Researcher: The target is a Nitrosopumilus output domain-containing protein from the TACK group. What surface does our antibody Fv cover?

Target sequence: MENYTVKRALVAVIIERTLNEFGKAEYREVENRLESEYGIYFTDCLENPEYFKRVIQDIYGNAHKQILEKINDYLGELREQKDYSDFIKILEHTN

Starting design: VH: QVQLVESGGGVVKPGGSLRVSCVVSGFTFSSYLMHWVRQAPGKGLEWVSSIAKYGDLKNYAESVKGRFTISRDNAKNSLYLQMNSLRAEDTAVYYCARYRKLKNGIFVMDPWGQGTLVTVSS VL: QAVVTQPPSVSGAPGQRVIISCTGSGSSIFASAKVHWYQQLPGTAPKLLIYGNSYRASGVPDRFSGSKSGTSASLAITGLQAEDEADYYCQSRGEGGTYVFGGGTKLTVL

This is the structural model for those sequences.
């Protein structure tokens, strides 16, 4: 439980840092879309990966794959932990 | 002009069930996340539940989780709250509210309906 | 769990200034979140008054103002008038896509 709160915060920071590197305008658009469509924030993305994925796919199109690569890069060794690996699996799943 | 009209309130015994509805007009219902907020007599406001515009994400206050179900029918401009296993503490006026973005990019509950009274009494 | 606390009541005479406080505890979310204020006149639904800590909703007079610093937000009402007698609620976000209201403050105008 305490560990999960830290994981939520870390994922939020990684997402925000990643999105800012790709552009502040798009970062703000992702933030707005998460709130307008789902009532969620970057701190809620760990437990809501499918909704985060929909938003970044819609905003970035094919470039969303580069977003996922950077998130993976920032997670590094943490990807081996279940909560982070489950998060990434959902983001990487293609229909 | 934007309108939200709740209905379906009434008196029900503890353990019973009731569904309240909110019918909207004057805006594109399917574009907005919606809220239920309740107010027990003489008490403050308590957020109850929200539903995403396509119904694909629903959130609940801990006090109602497992007993209440929020839903929507975008074709009928209607928001619903199914309340099961009702308790005395669920007695309240139930308001629906639209979640919208103002000019500064800030989201608020605006406007609210007039509310519908649910009384849970033996 | 996020808790938002308000005084249960405040009072003032016409023309005076009153302040209604809103304090967050039990979670770090309040410090970084926006605070909104709703006015509820007797027998009516709540109506948006102040949003984003300090912006006035359309039609709200200048004598209403809001501010926020850290875990504390305030609604100030100057030039108090009889029609200001109402309940006032602050509202912020909670964890996991949830929302939290303060307990409400009854303003009495003497």
């Amino acid at each position: 439980m305490e560990n999960y709160t830290v994981k939520r915060a870390l994922v939020a920071v990684i997402i925000e840092r990643t999105l800012n590197e790709f552009g502040k305008a798009e970062y703000r658009e992702v933030e707005n879309r998460l709130e307008s469509e789902y009532g969620i924030y970057f701190t809620d993305c760990l437990e809501n990966p499918e909704y985060f994925k929909r938003v970044i796919q819609d905003i970035y199109g094919n470039a969303h794959k580069q977003i996922l690569e950077k998130i993976n890069d920032y997670l590094g060794e943490l990807r081996e932990q279940k909560d982070y690996s489950d998060f990434i699996k959902i983001l990487e799943h293609t229909n | 002009q934007v309108q939200l009209v709740e209905s379906g309130g009434g008196v029900v015994k503890p353990g019973g069930s009731l569904r309240v509805s909110c019918v909207v007009s004057g805006f594109t219902f399917s574009s907005y996340l919606m809220h239920w907020v309740r107010q027990a007599p003489g008490k403050g406001l308590e957020w109850v539940s929200s539903i995403a515009k396509y119904g694909d994400l629903k959130n609940y206050a801990e006090s109602v989780k497992g007993r209440f179900t929020i839903s929507r029918d975008n074709a009928k401009n209607s928001l619903y709250l199914q309340m099961n296993s009702l308790r005395a503490e669920d007695t309240a006026v139930y308001y629906c509210a639209r979640y919208r973005k103002l000019k500064n990019g800030i989201f608020v509950m605006d406007p609210w309906g007039q509310g519908t009274l649910v009384t849970v009494s033996s | 769990q996020a808790v938002v606390t308000q005084p249960p009541s405040v009072s003032g005479a016409p023309g005076q200034r009153v302040i209604i406080s809103c304090t967050g505890s039990g979670s770090s979310i309040f410090a970084s979140a926006k605070v909104h204020w709703y006015q509820q006149l007797p027998g009516t639904a709540p109506k948006l008054l102040i949003y984003g800590n300090s912006y006035r909703a359309s039609g709200v007079p200048d004598r209403f103002s809001g501010s926020k610093s850290g875990t504390s937000a305030s609604l100030a009402i100057t030039g108090l008038q009889a029609e200001d007698e109402a309940d006032y609620y602050c509202q912020s976000r909670g964890e996991g896509g949830t929302y939290v209201f303060g307990g409400g403050t009854k303003l009495t105008v003497l």

Modeller: A mostly helical patch rich in acidic residues and tyrosines. With each chain numbered sequentially, the heavy chain meets target E35 through Y38, plus Y51 and R54, while light CDR-L3 meets target G39, Y41 and D44. Every structure and outcome here comes from computational prediction, with nothing measured.

Researcher: In the first round, what does heavy Y54R do to binding?

Modeller: Predicted binding becomes stronger, so this is the running best. The tyrosine in CDR-H2 has no lasting contact, whereas arginine forms a salt bridge with target E37. A positive charge appears to suit this acidic spot.

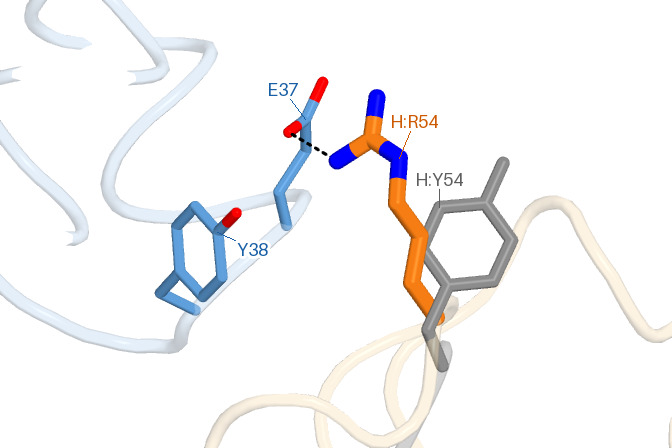
Heavy Y54R near target E37 and Y38, with the old side chain gray, the new one orange and target residues blue. Throughout, dashed lines are the polar contacts of just the one model drawn; the text goes by what most predictions agree on, which may be fewer bonds.

Researcher: Following light R93W, how does the binder compare with the running best?

Modeller: It is predicted to bind far worse. The arginine in CDR-L3 rests against target Y41, and with tryptophan there is no reliable pose. A rigid double ring may fit poorly where a flexible chain lies.

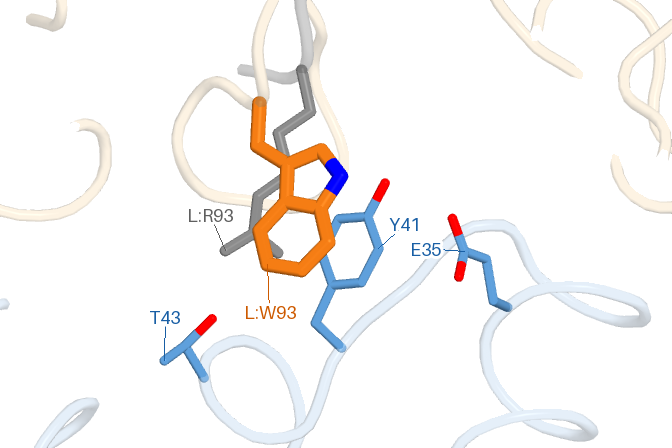
Light R93W with target E35, Y41 and T43.

Researcher: Where does heavy F107W stand?

Modeller: Far behind in the predictions. The phenylalanine in CDR-H3 lies against target N32, E35 and S36, and the variant cannot be placed with confidence. The larger ring may need more room than this helix surface allows.

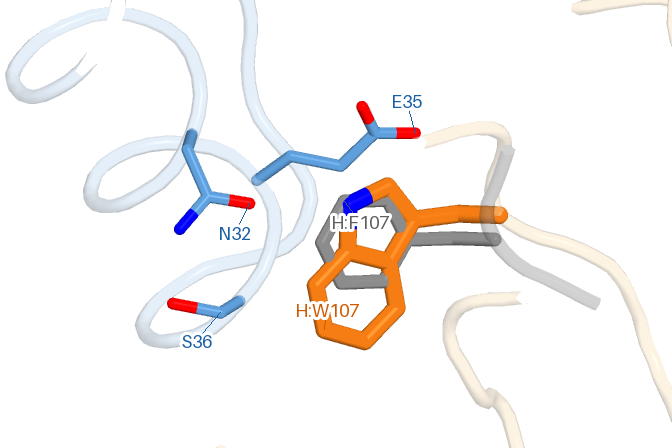
Heavy F107W with target N32, E35 and S36.

Researcher: What is the consequence of heavy D56Y?

Modeller: Computed binding becomes much weaker, and the pose is uncertain. This CDR-H2 aspartate makes a salt bridge with target R54 and a hydrogen bond to Y38, and meets Y51 through both packing and a backbone hydrogen bond. Tyrosine removes the charge and adds bulk, and either could upset that network.

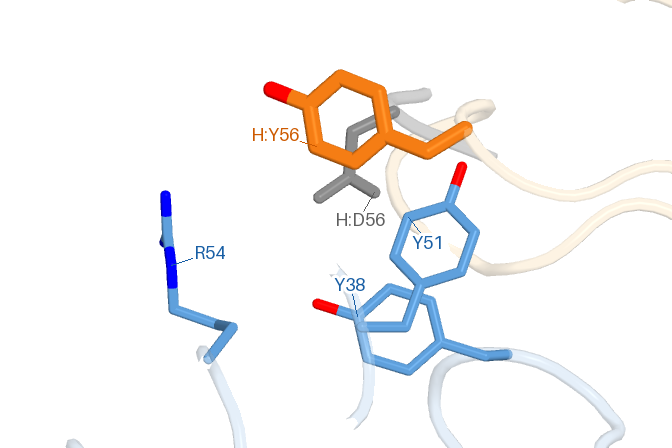
Heavy D56Y with target Y38, Y51 and R54.

Researcher: How does the binder compare after light R93Q?

Modeller: It is expected to bind worse. Glutamine still leans on target Y41, so the contacts don't explain the loss. Arginine's charge or longer reach may matter.

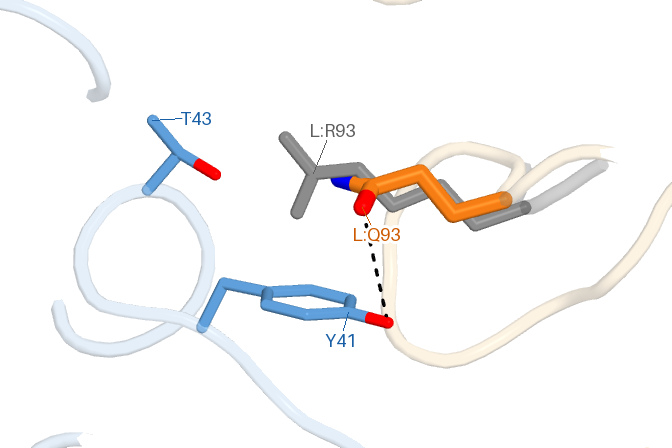
Light R93Q with target Y41 and T43.

Researcher: Where does light R93Y + light Y99E stand?

Modeller: Far behind, as modelled, with no dependable pose. In the running best, light R93 touches target Y41 and light Y99 hydrogen-bonds to the backbone of target G39. Both a ring at 93 and an acid near an acidic surface could hurt, but this round cannot separate them.

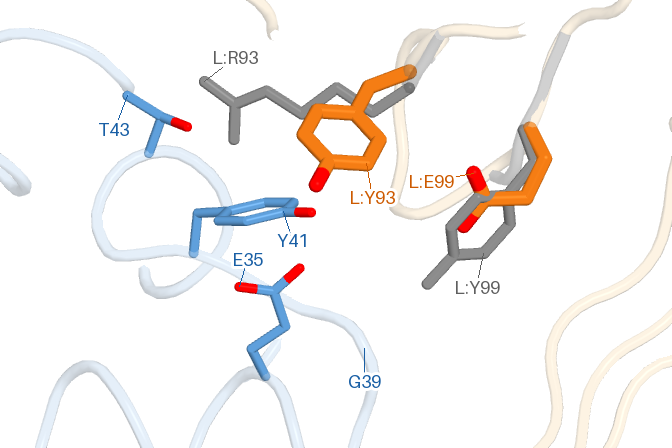
Light R93Y + light Y99E, laid onto the earlier design's pose, with target E35, G39, Y41 and T43.

Researcher: What does light G96F do?

Modeller: Predicted binding strengthens, and the swap joins the running best. Glycine offers only a backbone hydrogen bond to target D44. Phenylalanine keeps that and adds packing against target Y4, R8 and E47, so the gain plausibly comes from CDR-L3 covering more surface.

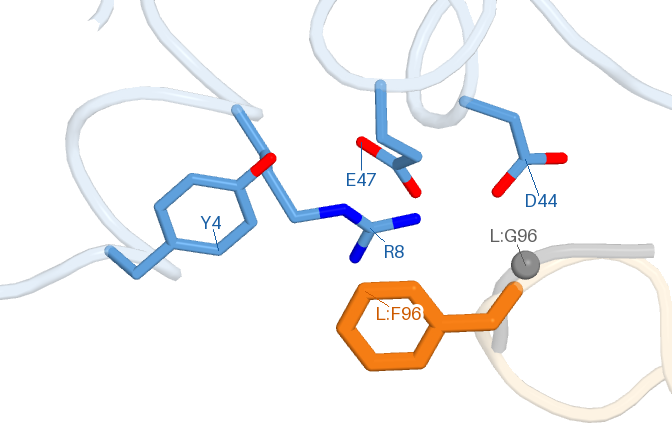
Light G96F with target Y4, R8, D44 and E47.

Researcher: Following heavy L33M, how does the binder compare?

Modeller: It is predicted to bind worse. The leucine in CDR-H1 sits against target Y38, and methionine touches both Y38 and G39. The extra contact brings no advantage, perhaps because leucine's compact, branched shape fits the ring better.

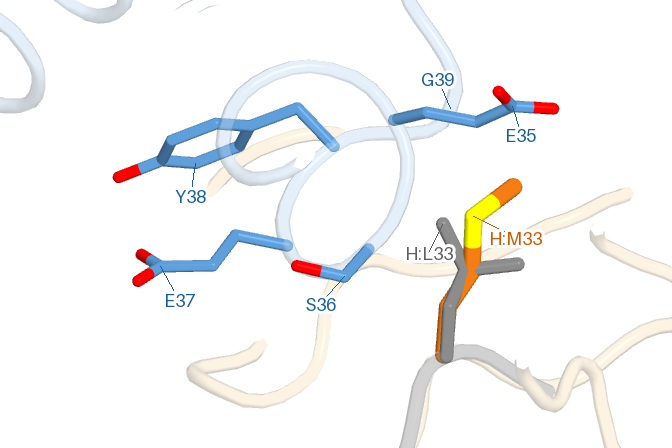
Heavy L33M with target E35 through G39.

Researcher: Where does heavy F107M stand?

Modeller: About level in the predictions, so phenylalanine stays. Both side chains rest on target E35 and S36. Together with the tryptophan result, this suggests that a moderately sized hydrophobic group suffices, aromatic or not.

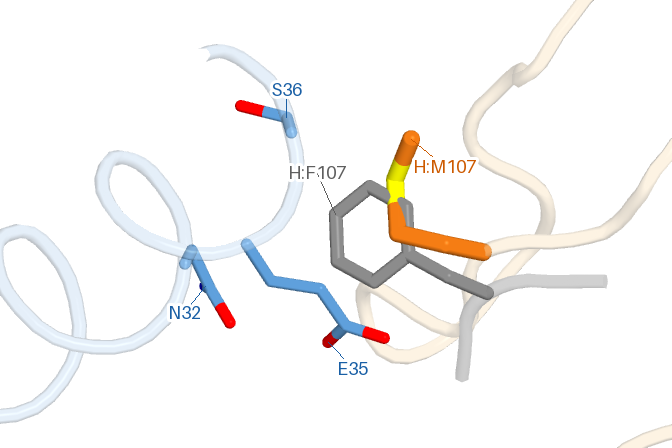
Heavy F107M with target N32, E35 and S36.

Researcher: What effect does light Y99R have?

Modeller: Modelled binding becomes stronger, and the swap is carried forward. Like tyrosine, arginine hydrogen-bonds to the backbone of target G39, but it also packs against Y41 and hydrogen-bonds to it. A long, flexible donor seems well suited to this target loop.

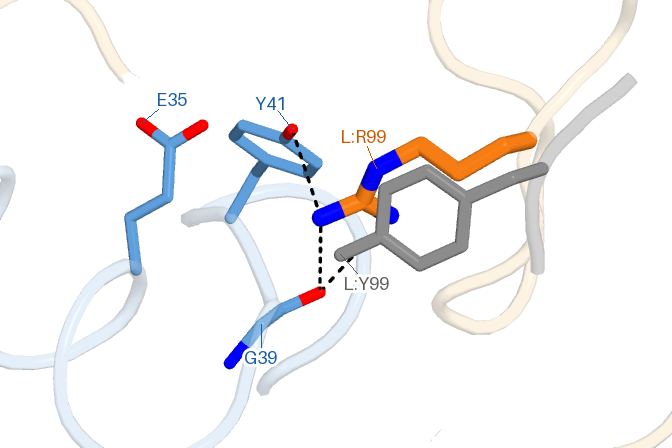
Light Y99R with target E35, G39 and Y41.

Researcher: How does the binder compare after light I29T?

Modeller: It is expected to bind comparably, and isoleucine stays. This CDR-L1 residue only grazes target T43, and threonine makes no persistent contact, so there is probably little to lose.

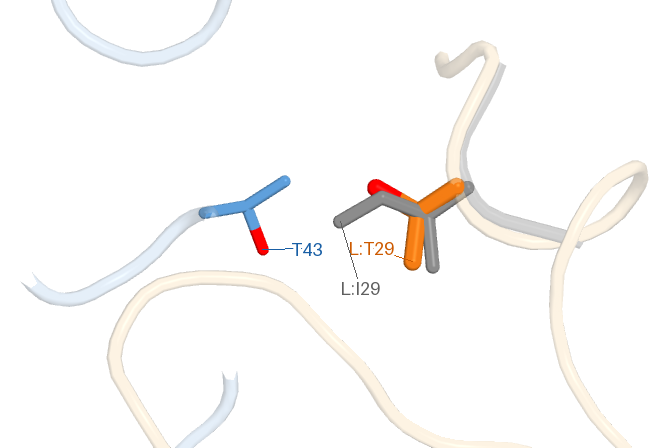
Light I29T with target T43.

Researcher: Where does light R93F stand against the running best?

Modeller: Far behind by prediction. Phenylalanine still contacts target Y41, so the contacts leave the drop unexplained. Every variant with a ring here fares much worse and glutamine also loses ground, which suggests a need for arginine's combination of length, flexibility and charge.

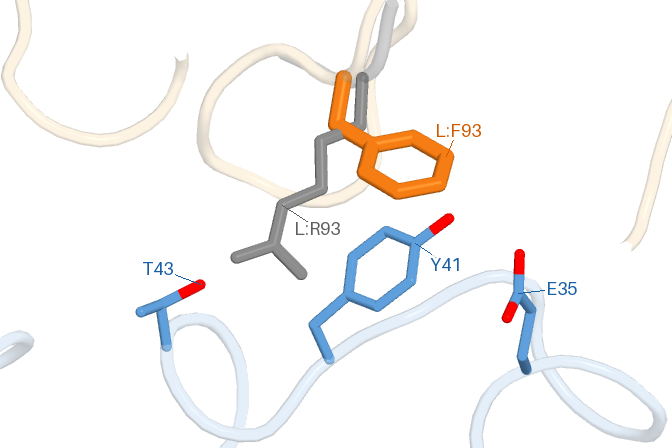
Light R93F with target E35, Y41 and T43.

Researcher: What does heavy L33S do to binding?

Modeller: It becomes much weaker in the prediction. Serine gives up leucine's packing on target Y38 and merely brushes S36 and E37. A new backbone hydrogen bond from light G97 to target D44 does not make up for it. With methionine also behind, Y38 seems to need a hydrophobic partner of the right shape.

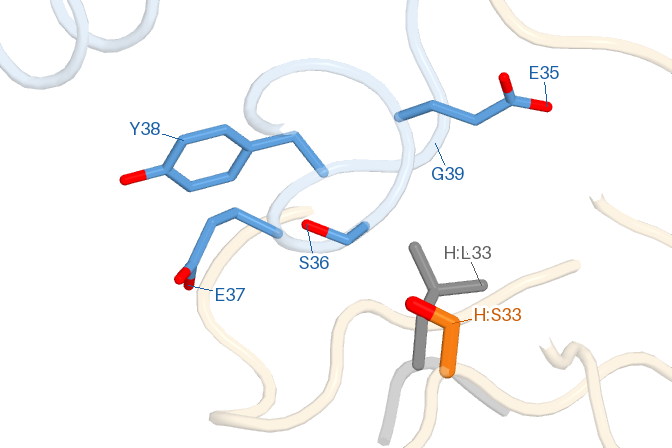
Heavy L33S with target E35 through G39.

Researcher: Following heavy K53I + light E95D, how does the binder compare?

Modeller: It is predicted to bind better, and both swaps enter the running best. In CDR-H2, isoleucine still packs on target E37 but replaces lysine's salt bridge with a hydrogen bond between the two backbones. In CDR-L3, aspartate keeps glutamate's salt bridge to target R8.

Elsewhere, heavy L57 gains packing on target I40 and heavy K101 gains a hydrogen bond to target N32. Heavy F107 loses touch with N32, and light R99 loses its hydrogen bond to target Y41. The interface may be settling slightly differently, and neither swap can be credited alone.

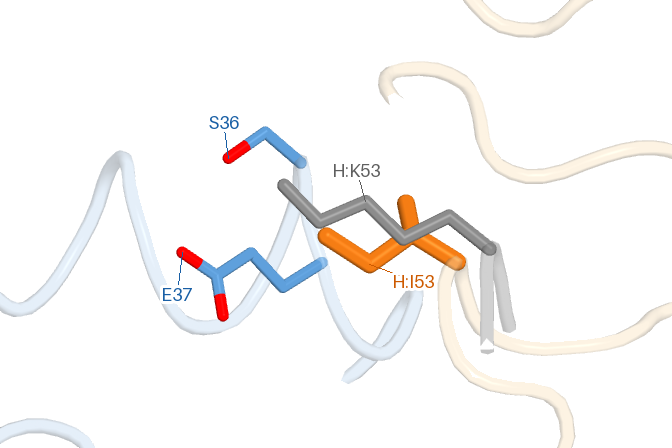
Heavy K53I with target S36 and E37.

Researcher: Where does light F96K stand?

Modeller: Behind, according to the predictions. Lysine keeps the backbone hydrogen bond to target D44 but loses the packing on Y4, R8 and E47, and heavy R54 loses a hydrogen bond to target Y38. As with glycine, the missing ring is the likely reason, and a positive charge is no substitute despite the nearby acids.

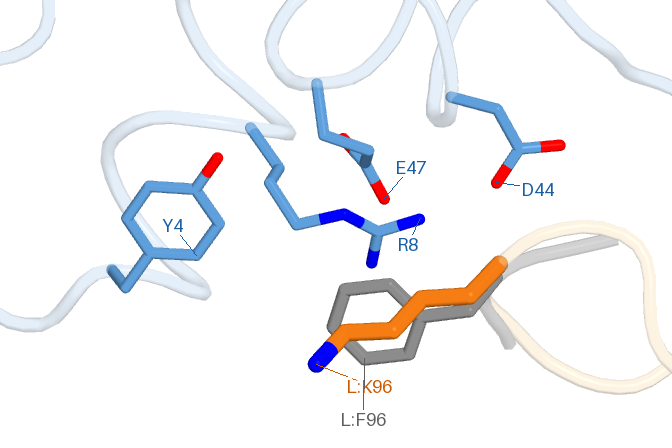
Light F96K with target Y4, R8, D44 and E47.

Researcher: What is the consequence of heavy Y99H?

Modeller: Computed binding is essentially unchanged, so tyrosine stays in CDR-H3. Histidine preserves the packing and hydrogen bond with target E35. The hydrogen bond to target Y41 disappears, as does heavy L57's contact with target I40, which suggests that neither is critical.

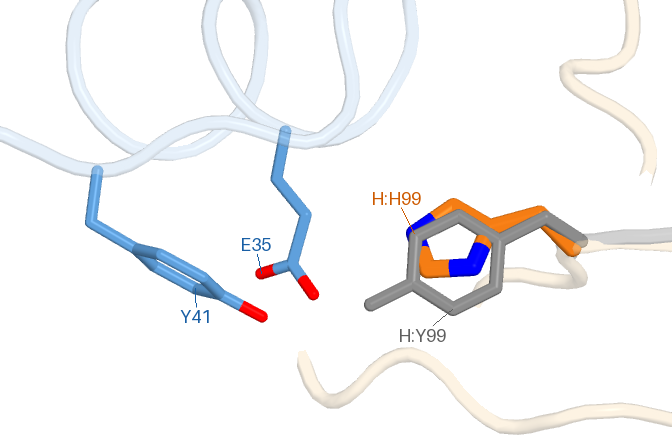
Heavy Y99H with target E35 and Y41.

Researcher: Which design is best overall?

Modeller: The one carrying heavy K53I + heavy Y54R + light E95D + light G96F + light Y99R. It is predicted to bind far better than the starting design, with a confidently modelled interface.

Final design: VH: QVQLVESGGGVVKPGGSLRVSCVVSGFTFSSYLMHWVRQAPGKGLEWVSSIAIRGDLKNYAESVKGRFTISRDNAKNSLYLQMNSLRAEDTAVYYCARYRKLKNGIFVMDPWGQGTLVTVSS VL: QAVVTQPPSVSGAPGQRVIISCTGSGSSIFASAKVHWYQQLPGTAPKLLIYGNSYRASGVPDRFSGSKSGTSASLAITGLQAEDEADYYCQSRGDFGTRVFGGGTKLTVL

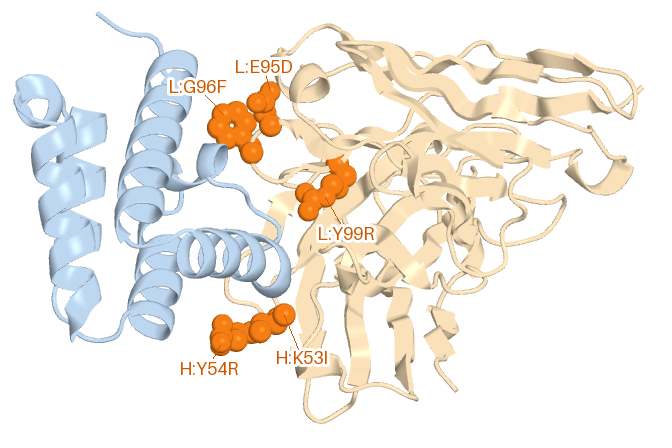
The whole final complex, with the target pale blue, the binder pale orange and side chains that differ from the start as orange spheres.

Researcher: What does this target want from a binder?

Modeller: On the heavy chain, the predictions favor leucine at 33 against target Y38, which heavy A52 and L57 also cover. They favor arginine at heavy 54 for target E37, even though it lies near the like charge of target R54, and aspartate at heavy 56 to pair with that target arginine. Along target E35 and S36, they accept a hydrogen-bonding ring, tyrosine or histidine, at heavy 99 and phenylalanine or methionine at heavy 107.

On the light chain, they favor arginines at 93 and 99 around target G39 and Y41, phenylalanine at 96 over target Y4, R8 and E47, and a backbone hydrogen bond to D44. An acid at light 95 pairs with target R8, though aspartate there and isoleucine at heavy 53 are supported only as a pair.

They disfavor rings or glutamine at light 93, tryptophan at heavy 107, tyrosine at heavy 56, serine or methionine at heavy 33, and glycine or lysine at light 96. Added bulk is favored where it finds uncovered surface, but tends to be costly where a side chain already fits.